The binder covers a surface of a bacterial VOC family protein where helices, loops and a short stretch of strand meet. Proline, alanine, leucine and tryptophan side chains give this surface a nonpolar portion, and several aspartates and arginines add charge.

The target sequence is: MSASPPRSSKGLPGLRGTEHIGLTVPDFDAAVDFFTRVIGCDFVLDGGTYADPDFMERQIGVDRQARFRWGFVRCGNGPNFEIFEYSAPDQTDAPPRNSDIGGHHLAFYVDDIEAAVAHLKAQGVTVQGDIQRIEEGPAVGSLWVYFLSPWGLQMELVSYPNGKGPEDSPARRLWHPGRPGQ

The starting design, a 91-residue minibinder that meets the target mainly through its strands, is: MFSEEELEEKLAELTKRAVEKFAKVLGVSEEDILPFPLVKPDKLVVFLSIKKDGKLKFVKIKYNPETGELTLRNLSPRGNPIDLSKFYDIA

The two are predicted to dock like this:
Amino acid sequence: MSASPPRSSKGLPGLRGTEHIGLTVPDFDAAVDFFTRVIGCDFVLDGGTYADPDFMERQIGVDRQARFRWGFVRCGNGPNFEIFEYSAPDQTDAPPRNSDIGGHHLAFYVDDIEAAVAHLKAQGVTVQGDIQRIEEGPAVGSLWVYFLSPWGLQMELVSYPNGKGPEDSPARRLWHPGRPGQ
Amino acid sequence: MFSEEELEEKLAELTKRAVEKFAKVLGVSEEDILPFPLVKPDKLVVFLSIKKDGKLKFVKIKYNPETGELTLRNLSPRGNPIDLSKFYDIA
């Protein structure tokens, strides 16, 4: 029997995984500073600014007068983050709450969640409550805590040195940033 | 025009005045406000995270020390807004 179950043949042909997540931020330089200096990502691509009315409308589906600054940060062996600072006449500054459609958060695996929390607090970052341990259910053994970027994007520290969730086959194992080959 | 040292000093002053003004107007302690300041080549930027009544509000302050231009943006989530009209005197 194969050690690795095959992927579904009904999905995207040739799928290799999540390549990046795009984020719209209120200040490109502030976001890059936060992701690099505070989180520890690498700033790997500065795309500069872009403005093209036909492109914005046809390819993005936003206001023709939109413009943006963009770039990429890379967080260890995880997916890249594509950082955008948009300016557009119809732009709203009020992001969705986590309970609104479109609400989302980013989680970073750390080996020592206590040390990571201490680091965030020393950097003036809002940490939401105390570290939590999941005691029951499918995610048992996971340690977690939410924190917030300076512009209110919810983020998470997570650590599970003793495992998390289902362990009965590779197809059911969550991807782990410290074991990228699995 | 301004040295890095002068810009850092101006940033510290802006940050202090912003924290004091927001605390006073919103009726919270300065300890309920966490600033995230940074200097850029032509601007000073301060993000504020403000805790009031168990909810968080977020503000971006941008100030150009050469032109005197001040911009305030309310980045608070929907349902937790802040009226910024009283804060344009912090620079």
């Amino acid at each position: 029997m194969s050690a690795s179950p095959p992927r579904s043949s009904k999905g995207l042909p040739g799928l290799r995984g999540t390549e990046h997540i795009g984020l719209t931020v209120p200040d490109f330089d502030a976001a890059v500073d936060f992701f690099t200096r505070v989180i520890g990502c690498d700033f790997v691509l500065d795309g500069g600014t872009y403005a093209d009315p036909d492109f914005m409308e046809r390819q993005i589906g936003v206001d023709r007068q939109a413009r943006f600054r963009w770039g990429f940060v890379r967080c260890g062996n995880g997916p890249n983050f594509e950082i955008f600072e948009y300016s557009a006449p119809d732009q709203t500054d009020a992001p969705p709450r986590n309970s609104d459609i479109g609400g989302h958060h980013l989680a970073f695996y750390v080996d020592d969640i206590e040390a990571a929390v201490a680091h965030l607090k020393a950097q003036g970052v809002t940490v939401q409550g105390d570290i939590q341990r999941i005691e029951e259910g499918p995610a048992v053994g996971s340690l977690w805590v939410y924190f917030l970027s300076p512009w209110g994007l919810q983020m998470e520290l997570v650590s599970y040195p003793n495992g998390k969730g289902p362990e009965d086959s590779p197809a059911r194992r969550l991807w782990h940033p410290g074991r990228p080959g699995q | 025009m301004f040295s890095e040292e002068e810009l850092e000093e101006k940033l510290a002053e802006l940050t202090k005045r912003a924290v004091e003004k927001f605390a006073k107007v919103l009726g919270v302690s300065e300890e309920d406000i966490l600033p995230f300041p940074l200097v850029k080549p032509d601007k000073l930027v301060v993000f504020l995270s403000i805790k009031k009544d168990g909810k968080l509000k977020f503000v971006k302050i941008k100030y150009n020390p050469e032109t005197g231009e001040l911009t305030l943006r309310n980045l608070s989530p929907r349902g937790n807004p802040i009226d910024l009209s009283k804060f344009y005197d912090i620079a």

Nothing here has been assayed, and all structures and effects on binding are computed predictions. Each mutant is made from the baseline, the best design up to that point, and is compared with it.

Here K40F is examined. Predicted binding to the target is greatly enhanced by it. Lys40, on the binder's first strand, rests against target Asp29, whereas the phenylalanine covers both Asp29 and Ala30 in the target helix. Binder Lys43 also gains a salt bridge to Asp29, although binder Phe47 loses contact with target Asp27. The broad ring probably fits the helix surface better than a flexible lysine does. This mutant becomes the baseline.

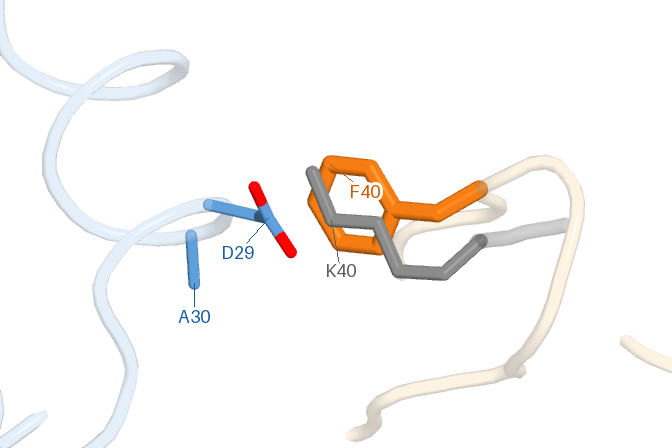
K40F beside target Asp29 and Ala30, with the old side chain in gray, the new one in orange and target residues in blue. Dashes in these pictures mark polar contacts in a single prediction; the text goes by what most predictions agree on, which may be fewer bonds.

Set against the baseline, the L38P and R78N mutant is predicted to bind far more weakly. In the baseline, binder Leu38 lies against target Ala30, and Arg78, in a binder loop, pairs with target Asp100. The mutant cannot be placed reliably on the target, so its contacts are unknown. Proline lacks a backbone amide hydrogen and may disrupt the first strand, but the two changes are not separated here.

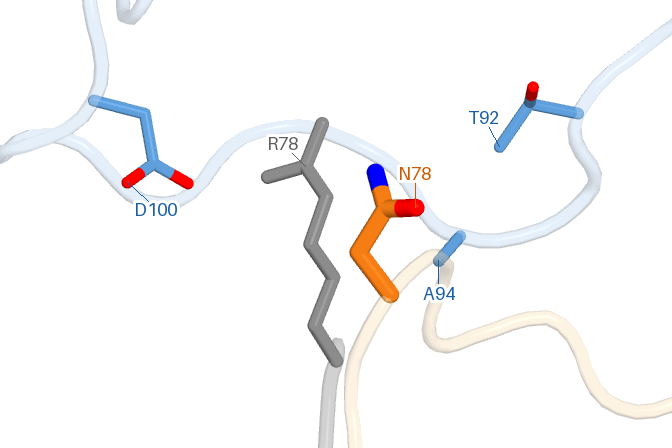
R78N with target Thr92, Ala94 and Asp100, the mutant being superimposed on the earlier design's pose.

Once F36L and R73P are made, the modelled interaction is severely undermined. Binder Phe36, on the first strand, had been touching target Phe34, Val38 and Pro150, while Arg73, on the fourth, had hydrogen bonded to target Gln91 and formed a salt bridge with Asp93. Again no dependable arrangement of the complex emerges. A smaller nonpolar side chain, a lost charge pair and a proline within a strand could each contribute.

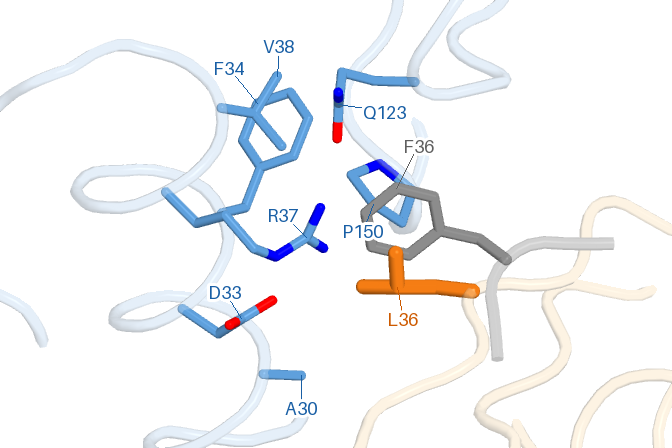
F36L among target Ala30, Asp33, Phe34, Arg37, Val38, Gln123 and Pro150.

R78P is examined next, and predicted binding is essentially unaffected. The binder gives up its salt bridge to target Asp100, and the proline only grazes target Ala94, Pro95 and Arg97. That bridge therefore seems to add little, as is common for charge pairs exposed to water. The change is not kept.

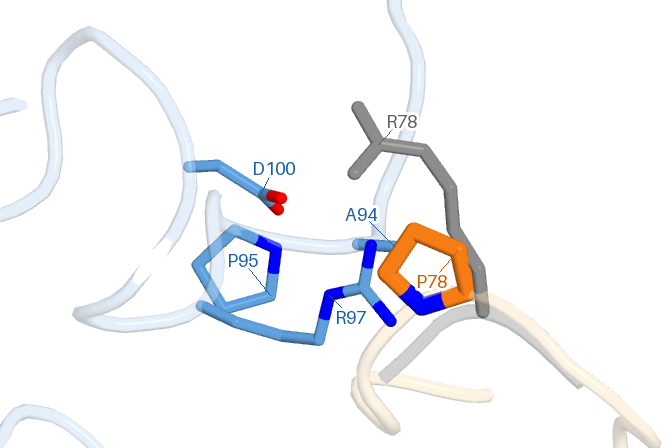
R78P near target Ala94, Pro95, Arg97 and Asp100.

Compared with the baseline, the F47M and L56K mutant is expected to bind much more weakly. Phe47, on the binder's second strand, spans target Pro26, Ala30, Pro150 and Trp151, of which methionine retains only Pro150. Position 56, on the third strand, hardly reaches target Thr126 and Leu148 as either leucine or lysine. Loss of the ring from this nonpolar patch is the likelier cause, though neither change is tested alone.

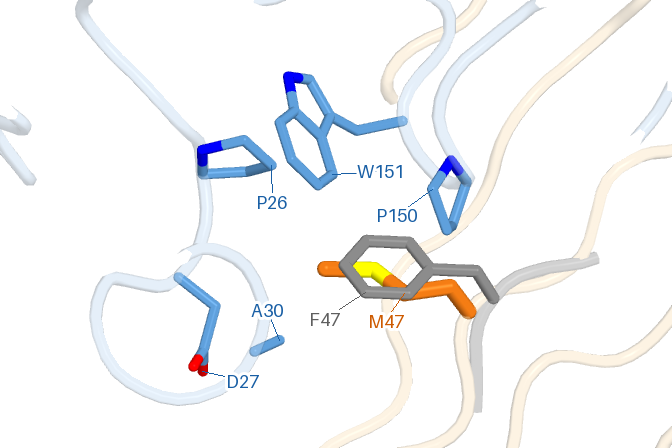
F47M with target Pro26, Asp27, Ala30, Pro150 and Trp151.

With F40I in place, the predicted interaction is weakened. Isoleucine keeps the contact with target Asp29 but not with Ala30, and binder Lys43 loses its salt bridges to target Asp27 and Asp29. New contacts elsewhere, including a bridge from binder Lys62 to Asp27, evidently do not compensate. Position 40 appears to need the shape or reach of the ring as well as its nonpolar character.

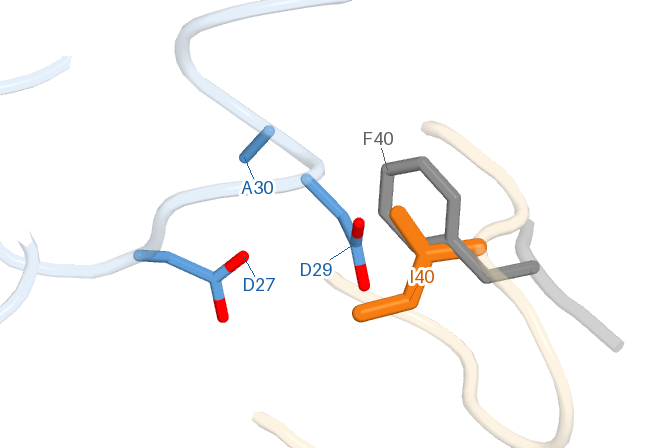
F40I beside target Asp27, Asp29 and Ala30.

Here F36E and R73N are examined together. Computed binding is sharply diminished by them. Binder Glu36 pairs with target Arg37 and still touches Pro150, but leaves target Phe34 and Val38. Binder Asn73 hydrogen bonds to target Asp93 in place of the salt bridge and no longer reaches Gln91, while binder Lys60 loses its bridge to target Asp27. The new polar contacts seem a poor exchange, although the cost cannot be divided between the changes.

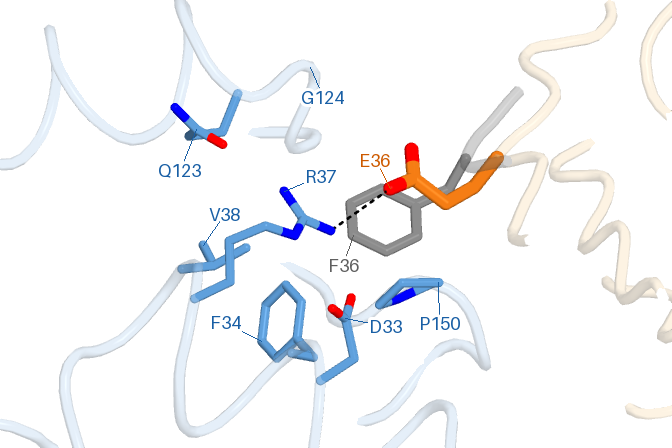
F36E among target Asp33, Phe34, Arg37, Val38, Gln123, Gly124 and Pro150.

The F58L mutant and the baseline are predicted to bind about equally. On the binder's third strand, Phe58 meets target Pro150, Trp151 and Gly152, and leucine preserves all but the glycine contact. A smaller nonpolar side chain apparently suffices here, but it offers no advantage, and Phe58 stays.

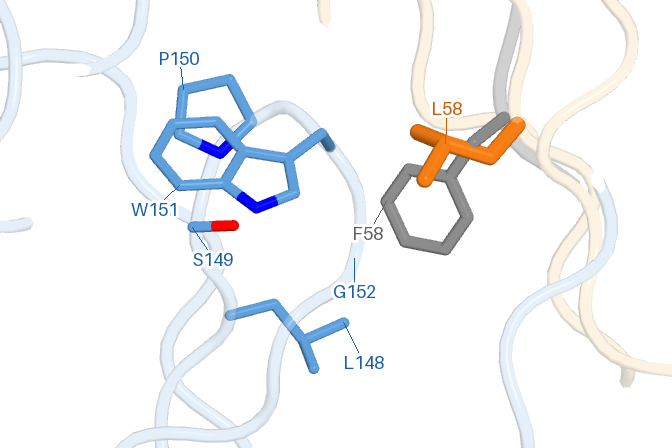
F58L against the target segment from Leu148 to Gly152.

Once L34F is made, the modelled interaction remains much as in the baseline. Leu34, on the binder's first strand, touches target Gly124 and Thr126, whereas phenylalanine finds no lasting contact. Since their loss costs so little, these contacts are probably peripheral. Leucine is retained.

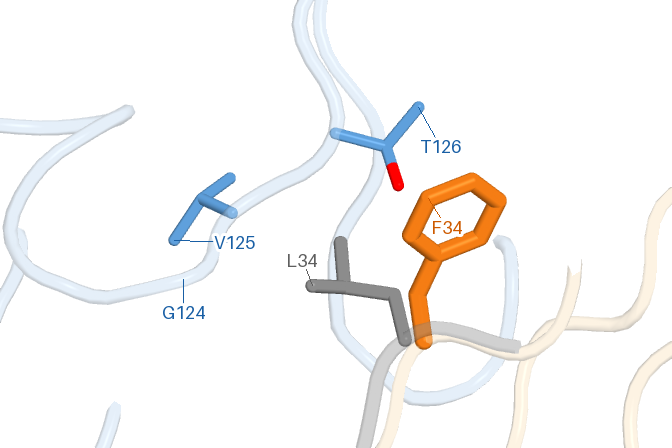
L34F near target Gly124, Val125 and Thr126.

F40V and L75A are considered together, and predicted binding is greatly diminished. Like isoleucine, valine at binder position 40 touches target Asp29 but misses Ala30. Leu75, in a binder loop, sits against target Pro26 and Trp151, while alanine only skims Trp151 and Asp93. The bridge from binder Lys60 to target Asp27 also disappears. Both shortened side chains plausibly leave nonpolar surface uncovered, but their shares of the loss are unknown.

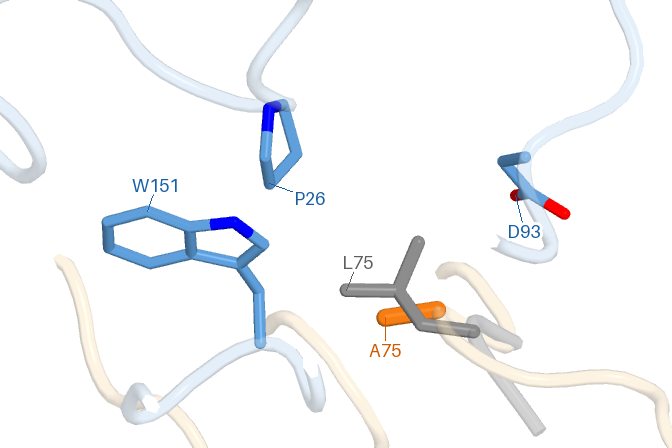
L75A with target Pro26, Asp93 and Trp151.

Measured only by prediction against the baseline, the L38R mutant binds about the same. Binder position 38 exchanges its contact with target Ala30 for contacts with Asp33 and Arg37. The arginine forms a salt bridge with the former but approaches the positive charge of the latter, so gains and losses may cancel. The baseline is unchanged.

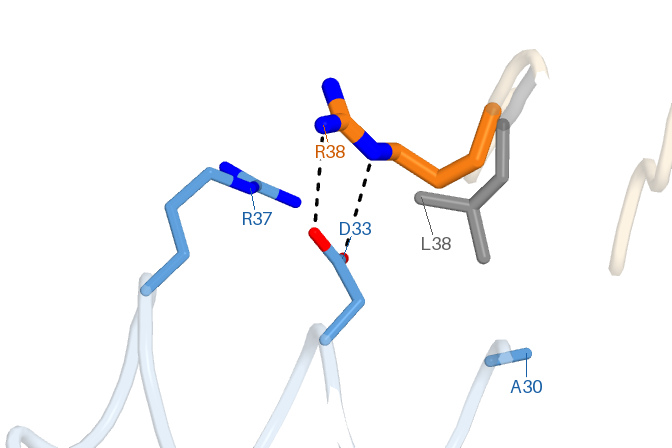
L38R beside target Ala30, Asp33 and Arg37.

Once K60Y is made, the predicted interaction with the target is strengthened. Lys60, on the binder's third strand, forms a salt bridge with target Asp27 and a hydrogen bond to the backbone of Pro26. Tyrosine gives up both, but still lies against Asp27 and now hydrogen bonds to it. A stiffer side chain that is less costly to remove from water may help, although the contacts alone do not explain the gain. K60Y joins K40F in the baseline.

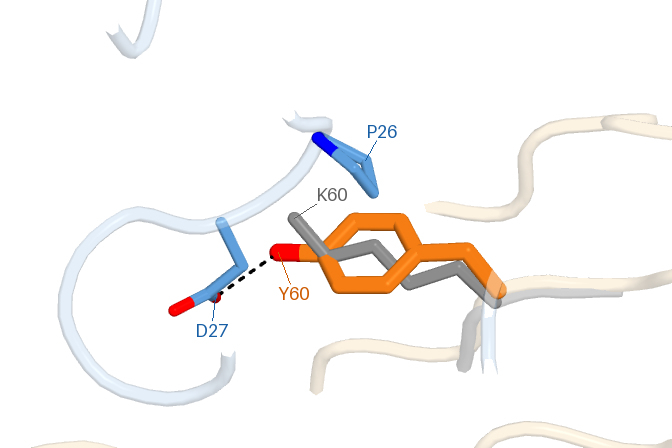
K60Y with target Pro26 and Asp27.

Here L56M is examined. Computed binding is practically unaffected by it. Methionine, like leucine, only brushes target Thr126 and Leu148, which suggests that this binder position lies at the margin of the interface. Added contacts from binder Leu34 to target Val125 and from binder Phe36 to target Val38 bring no evident benefit, and the change is dropped.

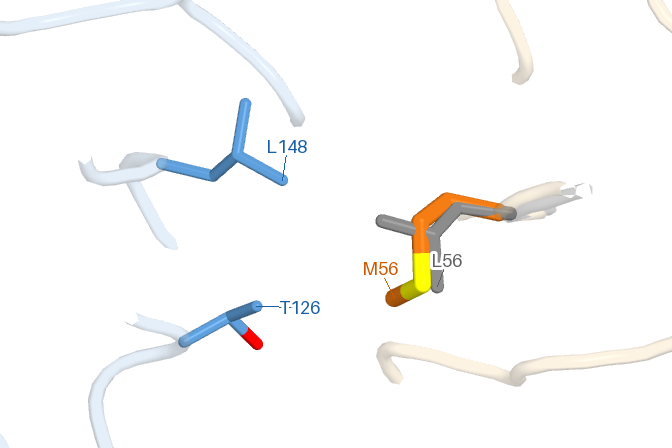
L56M near target Thr126 and Leu148.

Relative to the baseline, the L34Y and F40Y mutant is expected to bind more weakly. Binder Tyr34 loses the leucine's hold on target Gly124 and Thr126. Binder Tyr40 hydrogen bonds to the backbone of target Asp29 and Ala30, but no longer nestles against Ala30. Because L34F loses the same contacts harmlessly, position 40 is the more likely source, though this mutant does not isolate it.

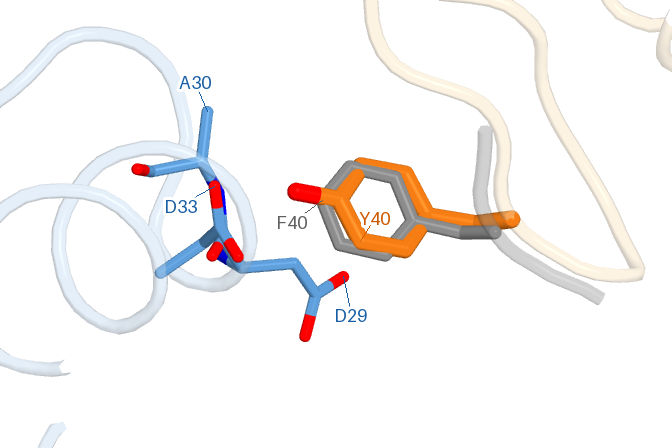
F40Y beside target Asp29, Ala30 and Asp33.

After F58I is introduced, the modelled interaction is largely preserved. In this baseline, binder Phe58 contacts target Leu148, Trp151 and Gly152. Isoleucine loses Leu148, while binder Ser49 gains a hydrogen bond to target Thr126. As with F58L, an aliphatic side chain seems adequate, but the change is not carried forward.

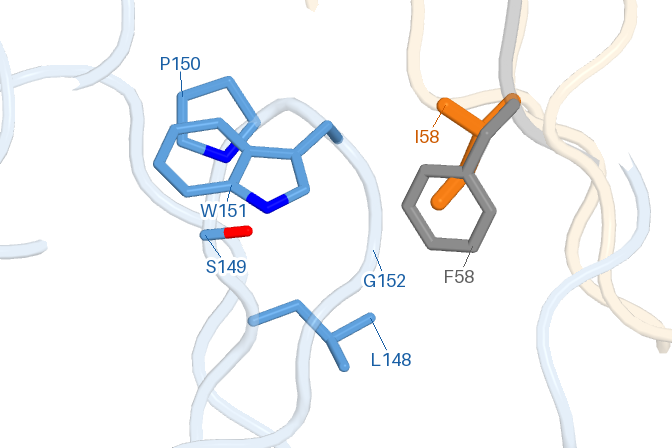
F58I against the target segment from Leu148 to Gly152.

Here S49H is examined together with R78P. Predicted binding is enhanced by the pair. Ser49, on the binder's second strand, scarcely reaches target Thr126, whereas histidine hydrogen bonds to it and to the backbone of target Ser149 and Pro150, and lays its ring against Leu148 and Pro150. Binder Pro78 trades the bridge to target Asp100 for contact with Ala94 and Arg97. Since R78P alone makes little difference on an earlier baseline, His49 probably supplies most of the gain. Both changes are kept.

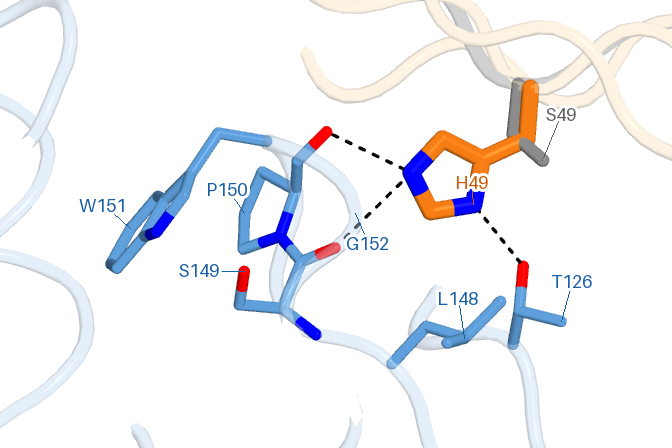
S49H with target Thr126 and the segment from Leu148 to Gly152.

The best design of the series carries K40F, S49H, K60Y and R78P. It is predicted to bind far better than the starting design, and its interface is modelled with confidence.

Its sequence is: MFSEEELEEKLAELTKRAVEKFAKVLGVSEEDILPFPLVFPDKLVVFLHIKKDGKLKFVYIKYNPETGELTLRNLSPPGNPIDLSKFYDIA

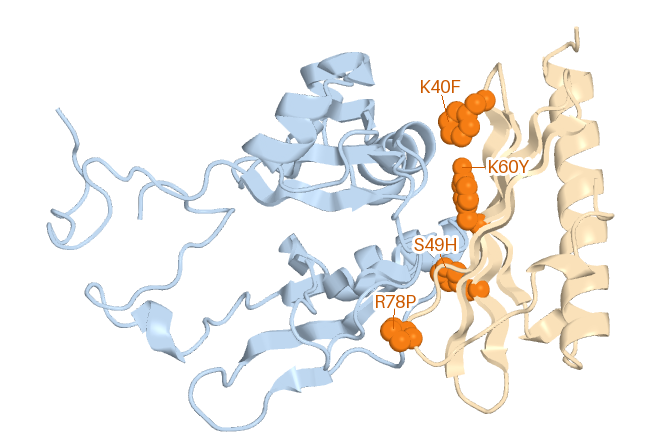
The whole final complex, with the target in pale blue, the binder in pale orange and side chains that differ from the start as orange spheres.

Against this target, the predictions favor a binder that covers target Pro26, Ala30, Pro150 and Trp151 with large nonpolar side chains. Phenylalanine is preferred at binder position 40, where it is the only residue tried that packs against Ala30 as well as Asp29. Binder Phe36, Phe47 and Leu75 also appear worth keeping, as does Arg73 opposite target Asp93, although that evidence comes from paired changes. Beside the target's polar groups, the predictions favor rings that can also hydrogen bond: binder Tyr60 at target Asp27, and binder His49 at target Thr126 and the nearby backbone. Binder position 58 accepts leucine or isoleucine, and positions 34, 38, 56 and 78 each tolerate the single change tried. The designs that fare worst put proline into a strand, shrink the main nonpolar side chains or replace one with a charge, so such changes are best avoided.